A tyrosine on a helix of the target, a bacterial PadR family transcriptional regulator, stands out at this site: four side chains of an 81-residue minibinder gather around it. The structures and binding effects that follow are model predictions, and experiments might tell a different story.

Target sequence: MGRRTPDLGRFTDVALLVLVSLAEGDKHGYRMIQDIEEFSGTSLEPGTLYGALMRLEERGWIEALPSDERRRPYRITPQGVDALREQLATLRRIEETGSRRARPSWGVA

Starting binder: PSEEEKRFAAIFEDLLIKRLDEIWAEKAPKAYARAKRELGGGATPEEIEKRFNEIFGPQLKEQISKDIAAILEKAIEKFLQ

In silico complex, binder last:
Amino acid sequence: MGRRTPDLGRFTDVALLVLVSLAEGDKHGYRMIQDIEEFSGTSLEPGTLYGALMRLEERGWIEALPSDERRRPYRITPQGVDALREQLATLRRIEETGSRRARPSWGVA
Amino acid sequence: PSEEEKRFAAIFEDLLIKRLDEIWAEKAPKAYARAKRELGGGATPEEIEKRFNEIFGPQLKEQISKDIAAILEKAIEKFLQ
């Protein structure tokens, strides 16, 4: 089990973070780690990222691109984009619901 | 830090990340395959990732230690144009 509740975004899904990063553009592994830390505050260990990449590739949601052998970029596939959009739609509904329920209610019409 | 220090740090960071990605492409697939082979078909993802880091971490540190002077020199060259 990962981190406790205060790190809700972190425990959600490393795969989600990878898909968000690759949705911006094709990237290499360490560039992804940098990007994910910047937008989410989550620091990924290399093994955690590599495992997630392998699982995402097995699902067909990302692919490793041909490269010059010195660096190997990854790309999100159309299926990965569909999966990302579905997850983001769900998160949007959760955010909207949570925000509404957390709003103070008092005697202003 | 000064604007000059921030600019240098950005140049150095970019070069370092590029080098890390090269080491990743070269060594990470082999480290992952070795981790899976050593642990066998019953290993959990967490066990494989931990073993991967035990193999890959020292390899990365060793290679970066050898490369750091060249990375710094290149950063200085880019900074001075």

That tyrosine is the target's Y30, met by I17, L20, D21 and W24 on the binder's first helix. The binder's second helix covers target P46 and G47. Each candidate is made from and compared with the reference, the best design so far, initially the starting binder. Edits are always in the binder.

What happens with I17L and E49R? I17 rests against target Y30 and R31, while E49, on the second helix, touches target G47 and T48 and forms a salt bridge with R55.

Result: The pair is predicted to be damaging. L17 keeps the same neighbours, and R49 bridges to target E45 instead of R55. Either leucine's different branching or the reversed charge could be responsible.

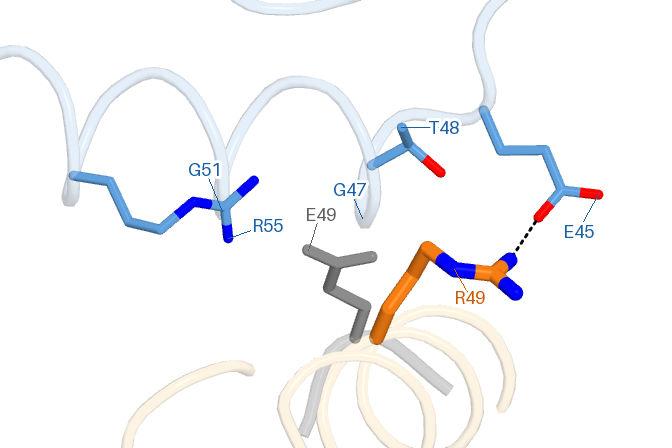
E49R, with the old side chain gray, the new one orange, and target residues including E45 and R55 blue. Dashes in these pictures mark polar contacts in a single prediction; the text counts only contacts that most of the models share.

How do I17N and F52W fare? I17 lies on target Y30 and R31, and F52, on the second helix, covers target P46, G47 and Y50.

Result: This candidate is predicted to be severely damaging. The binder cannot be placed reliably, so its contacts are unknown. Asparagine may be too polar for its spot, or tryptophan too large.

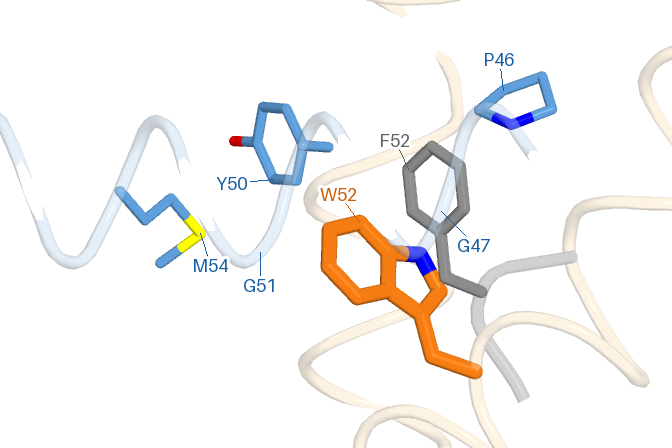
F52W beside target P46, G47, Y50 and M54.

What about I17F with D21S? One turn along from I17 and its contact with target Y30, D21 touches target H28, Y30 and R71 and hydrogen-bonds to the backbone of G29 and Y30.

Result: Together they are predicted to be very damaging. F17 reaches target Q34, and binder E22 gains a salt bridge with target R71, but S21 loses the backbone bonds. Serine is probably a poor substitute for a carboxylate facing backbone amides, though the new ring may share the blame.

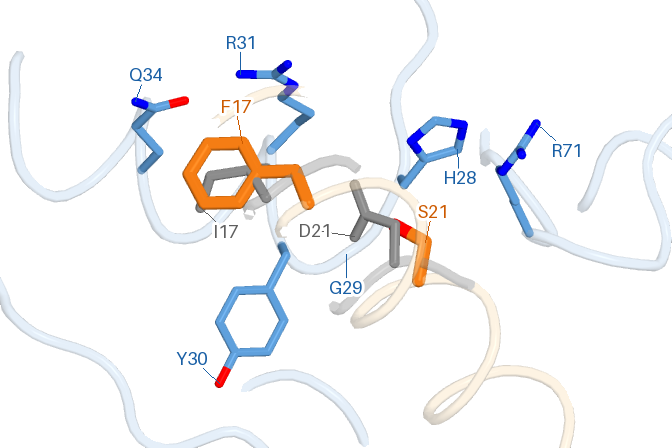
D21S and I17F among target G29, Y30, R31 and R71.

Suppose the edits are K18R and N53I? K18, on the first helix, only grazes target R31 and R71. N53, on the second, hydrogen-bonds to target E45 and the backbone of G47.

Result: The combination is predicted to be highly damaging, and no dependable binding arrangement emerges. Isoleucine's side chain cannot form hydrogen bonds, which makes it the likelier cause.

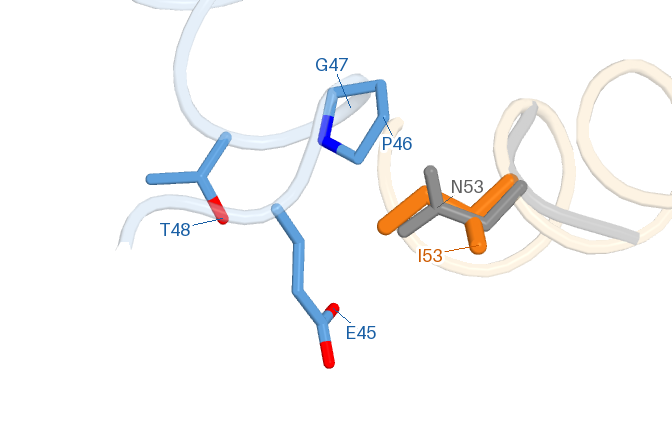
N53I, laid onto the reference's pose, near target E45 and G47.

What follows from K18E and E49Q? K18 sits at the fringe of target R31 and R71, and E49 pairs with target R55.

Result: These edits are predicted to be tolerated, leaving the candidate about level with the reference, which stays. Q49 keeps target G47 and T48 without the salt bridge, E18 remains peripheral, and binder I17 picks up target Q34. The bridge seems dispensable.

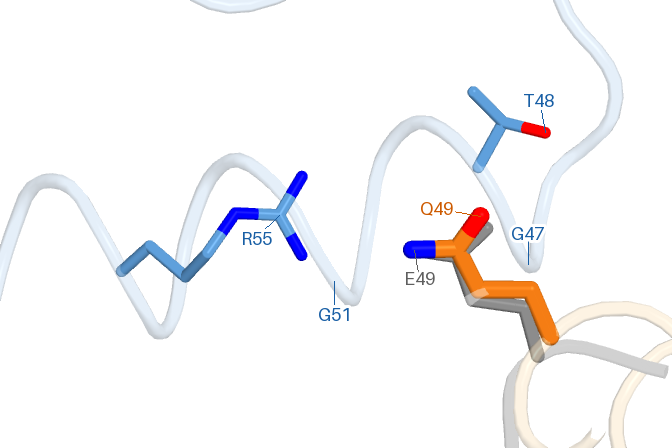
E49Q with target G47, T48 and R55.

How about E13Q and A28L, both on the first helix? E13 hydrogen-bonds to target Q34, and A28 sits against target Y50.

Result: Their joint effect is predicted to be damaging. Q13 hardly reaches Q34, while L28 still meets Y50. The lost bond may matter, or leucine may be too bulky where alanine fits.

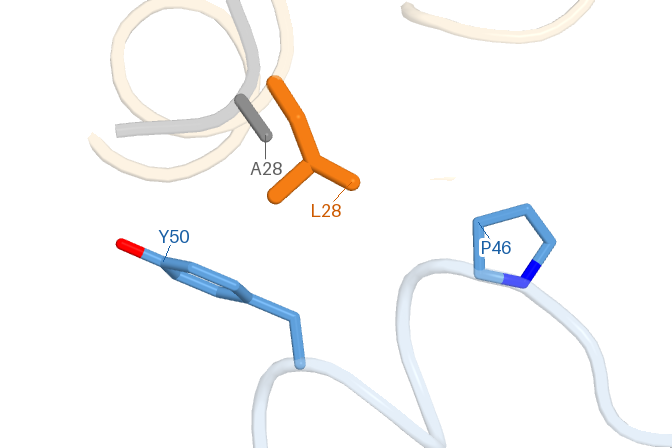
A28L next to target P46 and Y50.

What do W24F and E49Y do? W24 nestles among target G29, Y30, P46, L49 and Y50, while E49 contacts target G47, T48 and R55.

Result: The two are predicted to be severely damaging in combination. With no trustworthy placement of the binder, contacts cannot say whether the smaller ring at 24 or the added ring at 49 is at fault.

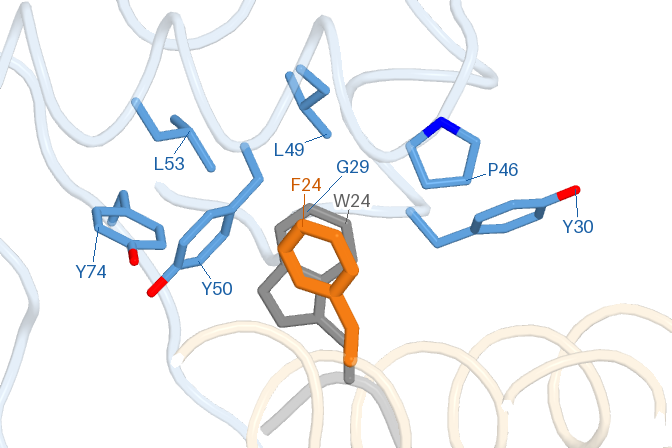
W24F amid target Y30, P46, L49 and Y50.

And E22D with F52K? E22, on the first helix, leans on the target's loop residues R70 and R71, and F52 lies over target P46, G47 and Y50.

Result: This pairing is predicted to be very damaging, with the binder's position left uncertain. A charged lysine plausibly suits this largely nonpolar patch poorly, although the shorter acid at 22 may contribute.

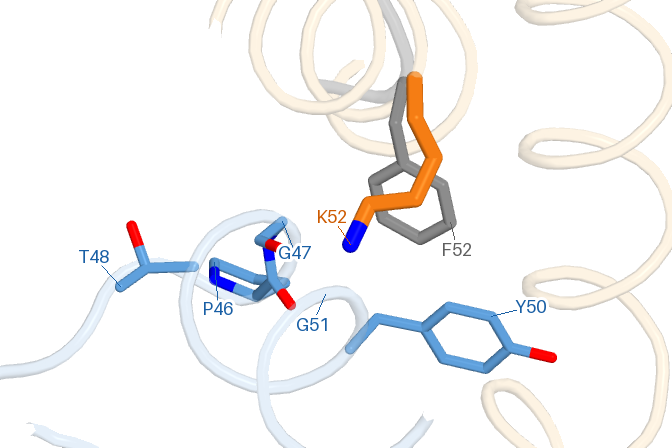
F52K, superimposed on the reference's pose, by target P46, G47 and Y50.

Where do E13K and N53D lead? E13 hydrogen-bonds to target Q34, and N53 to target E45 and the G47 backbone.

Result: The candidate is predicted to be advantageous and becomes the reference, carrying both edits forward. K13 now simply rests on target Q34, as does binder I17. D53 keeps the G47 bond but sits near the like charge of E45. Aspartate may accept the backbone hydrogen bond well enough to outweigh that repulsion, but neither edit is isolated.

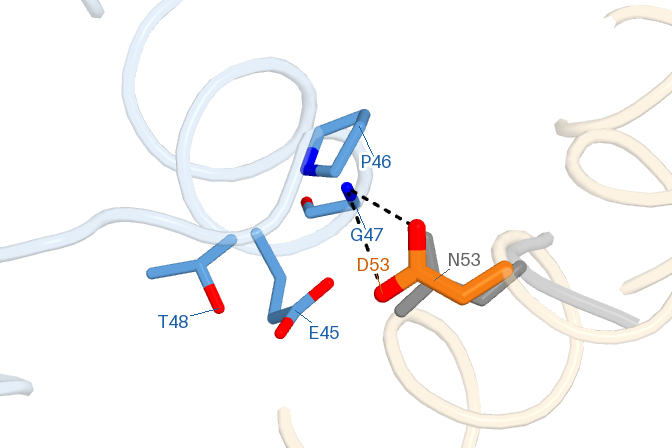
N53D alongside target E45, P46 and G47.

What comes of L20W and D53P? L20 touches target Y30, and D53 holds the backbone of target G47.

Result: They are predicted to be highly damaging, and the complex has no reliable geometry. Proline removes the hydrogen-bonding side chain and may distort the second helix, while tryptophan may crowd Y30.

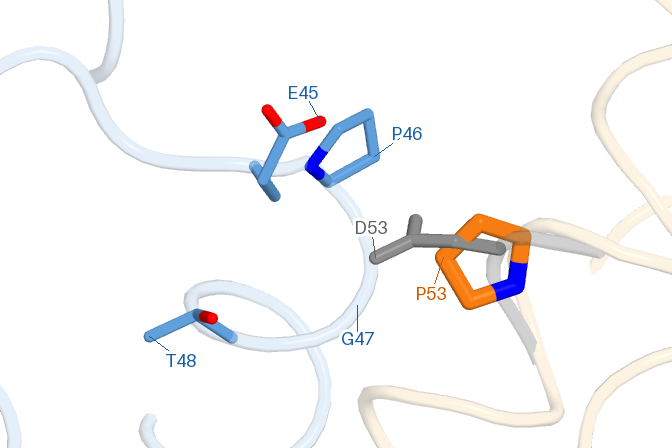
D53P, laid onto the reference's pose, near target E45 and G47.

What does E49N do alone? In this reference, E49 touches target G47, T48 and G51 and bridges to R55.

Result: The edit is predicted to be tolerated, essentially neutral, and is not kept. N49 retains only G47 and T48, while binder D21 adds a bond to the backbone of target R31. Again the salt bridge appears to count for little.

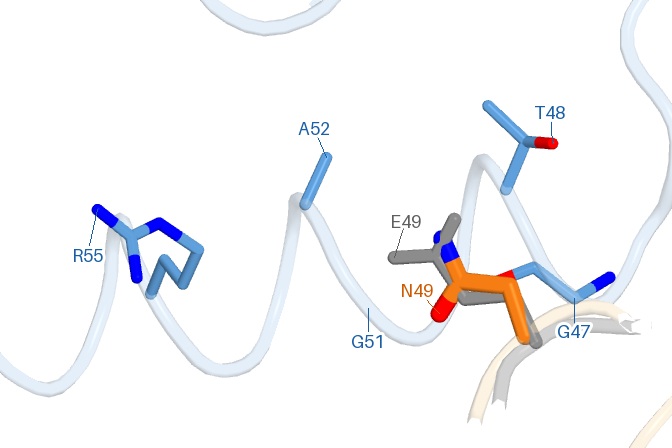
E49N with target G47, T48, G51 and R55.

And I17F by itself? I17 now fits against target Y30, R31 and Q34.

Result: This single edit is predicted to be severely damaging. F17 loses Y30, and binder D21 loses its bond to the backbone of target G29. The ring probably fits badly enough to disturb the next helical turn, so the earlier loss with I17F and D21S cannot be pinned on serine alone.

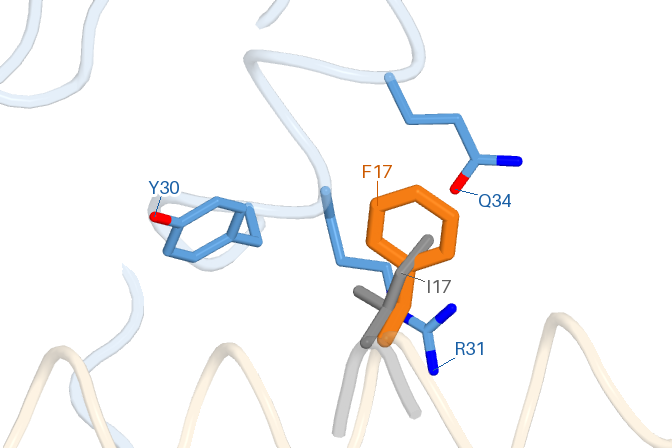
I17F facing target Y30, R31 and Q34.

What if L20M accompanies D21P? Both old residues touch target Y30, and D21 also bonds to the target backbone there.

Result: The outcome is predicted to be very damaging, with no credible placement of the binder. Proline is the stronger suspect, since it removes the carboxylate and tends to break a helix.

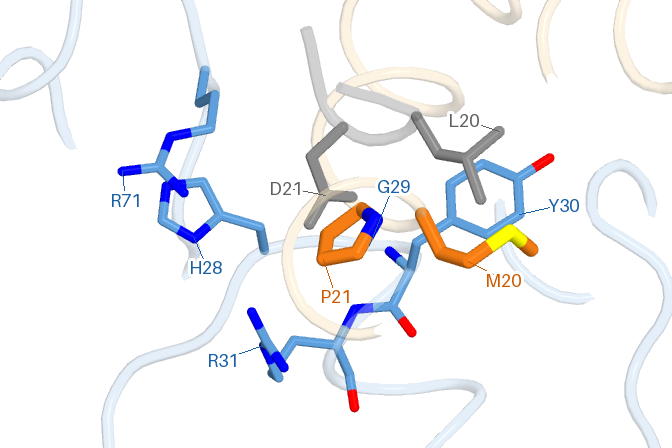
D21P and L20M, overlaid on the reference's pose, by target G29, Y30 and R71.

How does L20D behave with D21P? Again the residues replaced are L20, against target Y30, and D21, bonded to the backbone of target G29 and Y30.

Result: This too is predicted to be highly damaging, and the contacts cannot be assigned. The shared proline suggests a common cause, so little can be inferred about position 20.

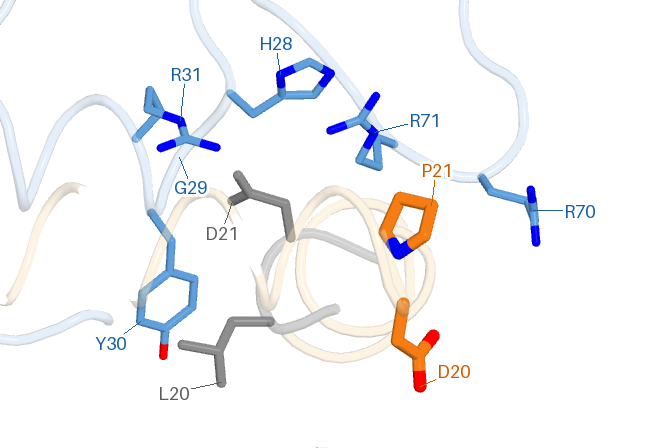
D21P and L20D, overlaid on the reference's pose, near target H28, G29 and Y30.

What is the effect of K13E and E49A? K13 rests on target Q34, while E49 meets target G47, T48, G51 and R55.

Result: The pair is predicted to be advantageous, and both edits enter the new reference. The restored E13 regains its hydrogen bond to Q34. A49 touches only G47, and binder P45 now contacts target R55. A small, helix-favoring alanine may let the second helix settle against the target, though the recovered bond could also explain the gain.

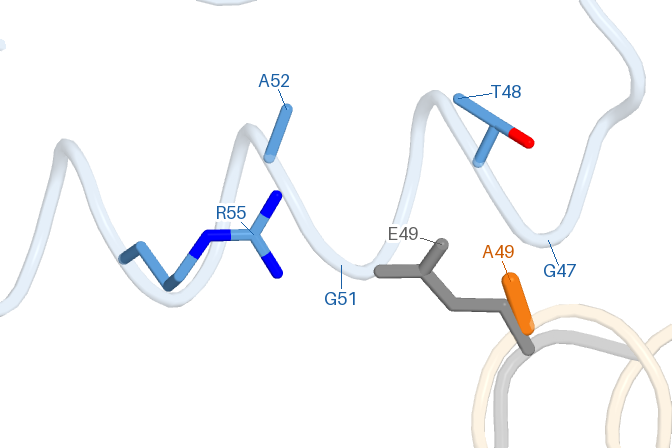
E49A beside target G47, T48 and R55.

What does W24F do on its own? W24 is now surrounded by target G29, Y30, P46, L49, Y50 and L53.

Result: The edit is predicted to be advantageous and joins the reference. F24 keeps all those neighbours except L53, and binder F56 loses a contact with target Y30. The contacts do not explain the gain, though the smaller ring may fit more easily. The earlier loss with W24F and E49Y therefore probably reflects the tyrosine or the different background.

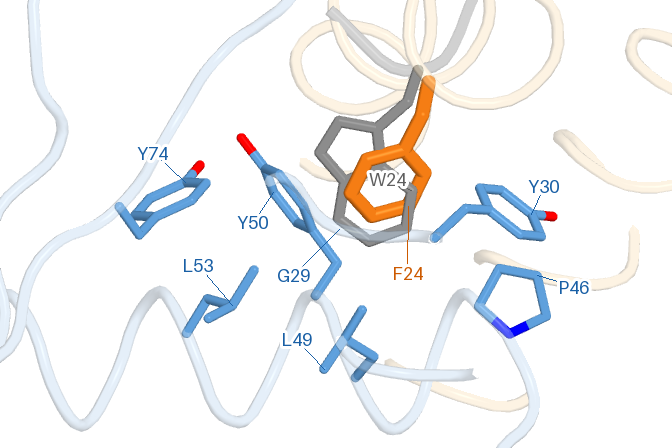
W24F among target Y30, P46, Y50 and L53.

How do F52Q and D53H compare with the reference? F52 covers target P46, G47 and Y50, and its neighbour D53 bonds to the G47 backbone.

Result: These edits are predicted to be severely damaging, leaving no well-defined complex. Losing the phenyl ring, the carboxylate or both likely unseats the second helix.

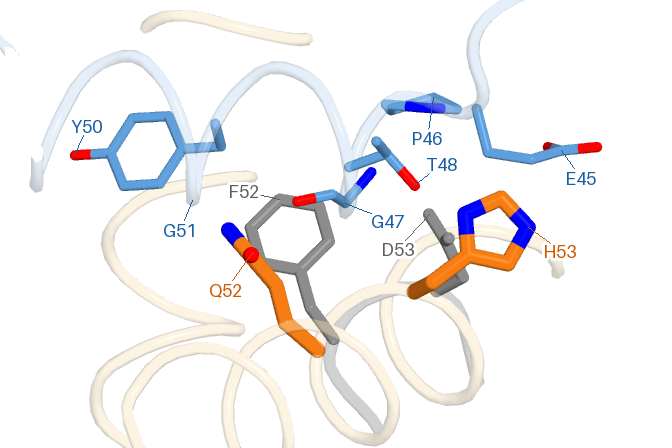
D53H and F52Q, laid onto the reference's pose, with target E45, P46, G47 and Y50.

What about K18Q with A28H? K18 now lies against target R71, and A28 against target Y50.

Result: The candidate is predicted to be very damaging, and the binder's placement is unreliable. Histidine may crowd Y50, in keeping with the loss in the candidate carrying A28L, but neither edit at 28 is tested alone.

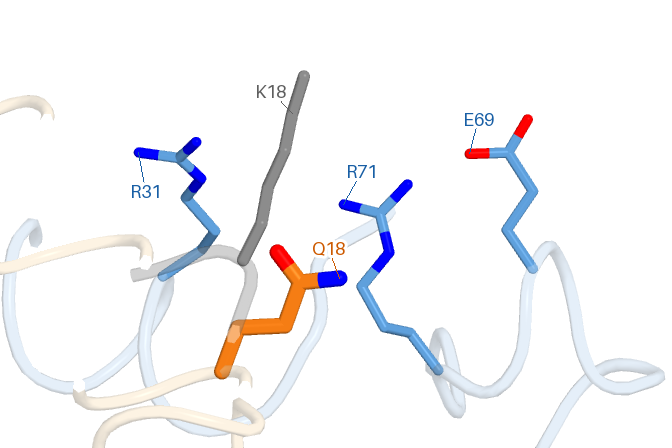
K18Q, superimposed on the reference's pose, near target R31, E69 and R71.

The best design overall is the reference carrying W24F, E49A and N53D, with its original glutamate at position 13. Against the starting binder, this set of edits is predicted to be strongly advantageous, and its interface is modelled with confidence.

Final binder: PSEEEKRFAAIFEDLLIKRLDEIFAEKAPKAYARAKRELGGGATPEEIAKRFDEIFGPQLKEQISKDIAAILEKAIEKFLQ

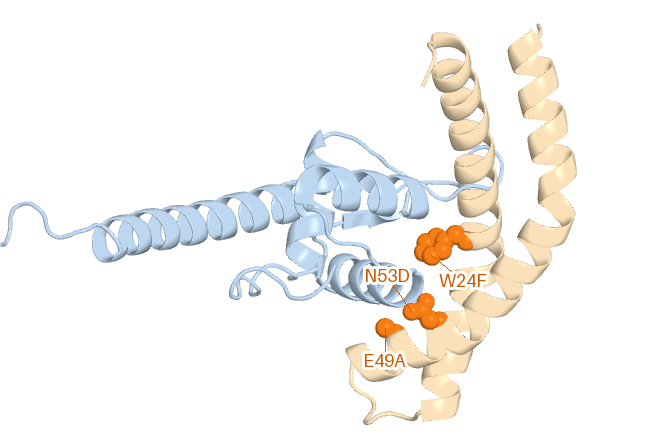
The final complex, with the target pale blue, the binder pale orange, and the side chains that differ from the start as orange spheres.

What, then, does this target want from a binder? Around target Y30, the predictions favor closely fitted nonpolar side chains on the first helix. Single edits give the clearest evidence: isoleucine over phenylalanine at binder position 17, and phenylalanine over tryptophan at 24. Binder L20 completes that cluster, and D21 offers a carboxylate to the backbone of target G29, Y30 and R31. At the rim, binder E13, D14 and E22 supply acidic partners for target Q34, R31 and R70, though their separate worth is untested.

Around target P46, G47 and Y50, the favored design has phenylalanine at binder position 52, a short hydrogen-bond acceptor at 53, and alanines at 28 and 49, with no apparent need for a salt bridge to target R55. The predictions argue against proline at 21 or 53, larger side chains at 28, polar ones at 52, and arginine or tyrosine at 49, although each of these cautions rests on paired edits. Above all, they favor side chains sized to the surface and hydrogen bonds to the target's exposed backbone.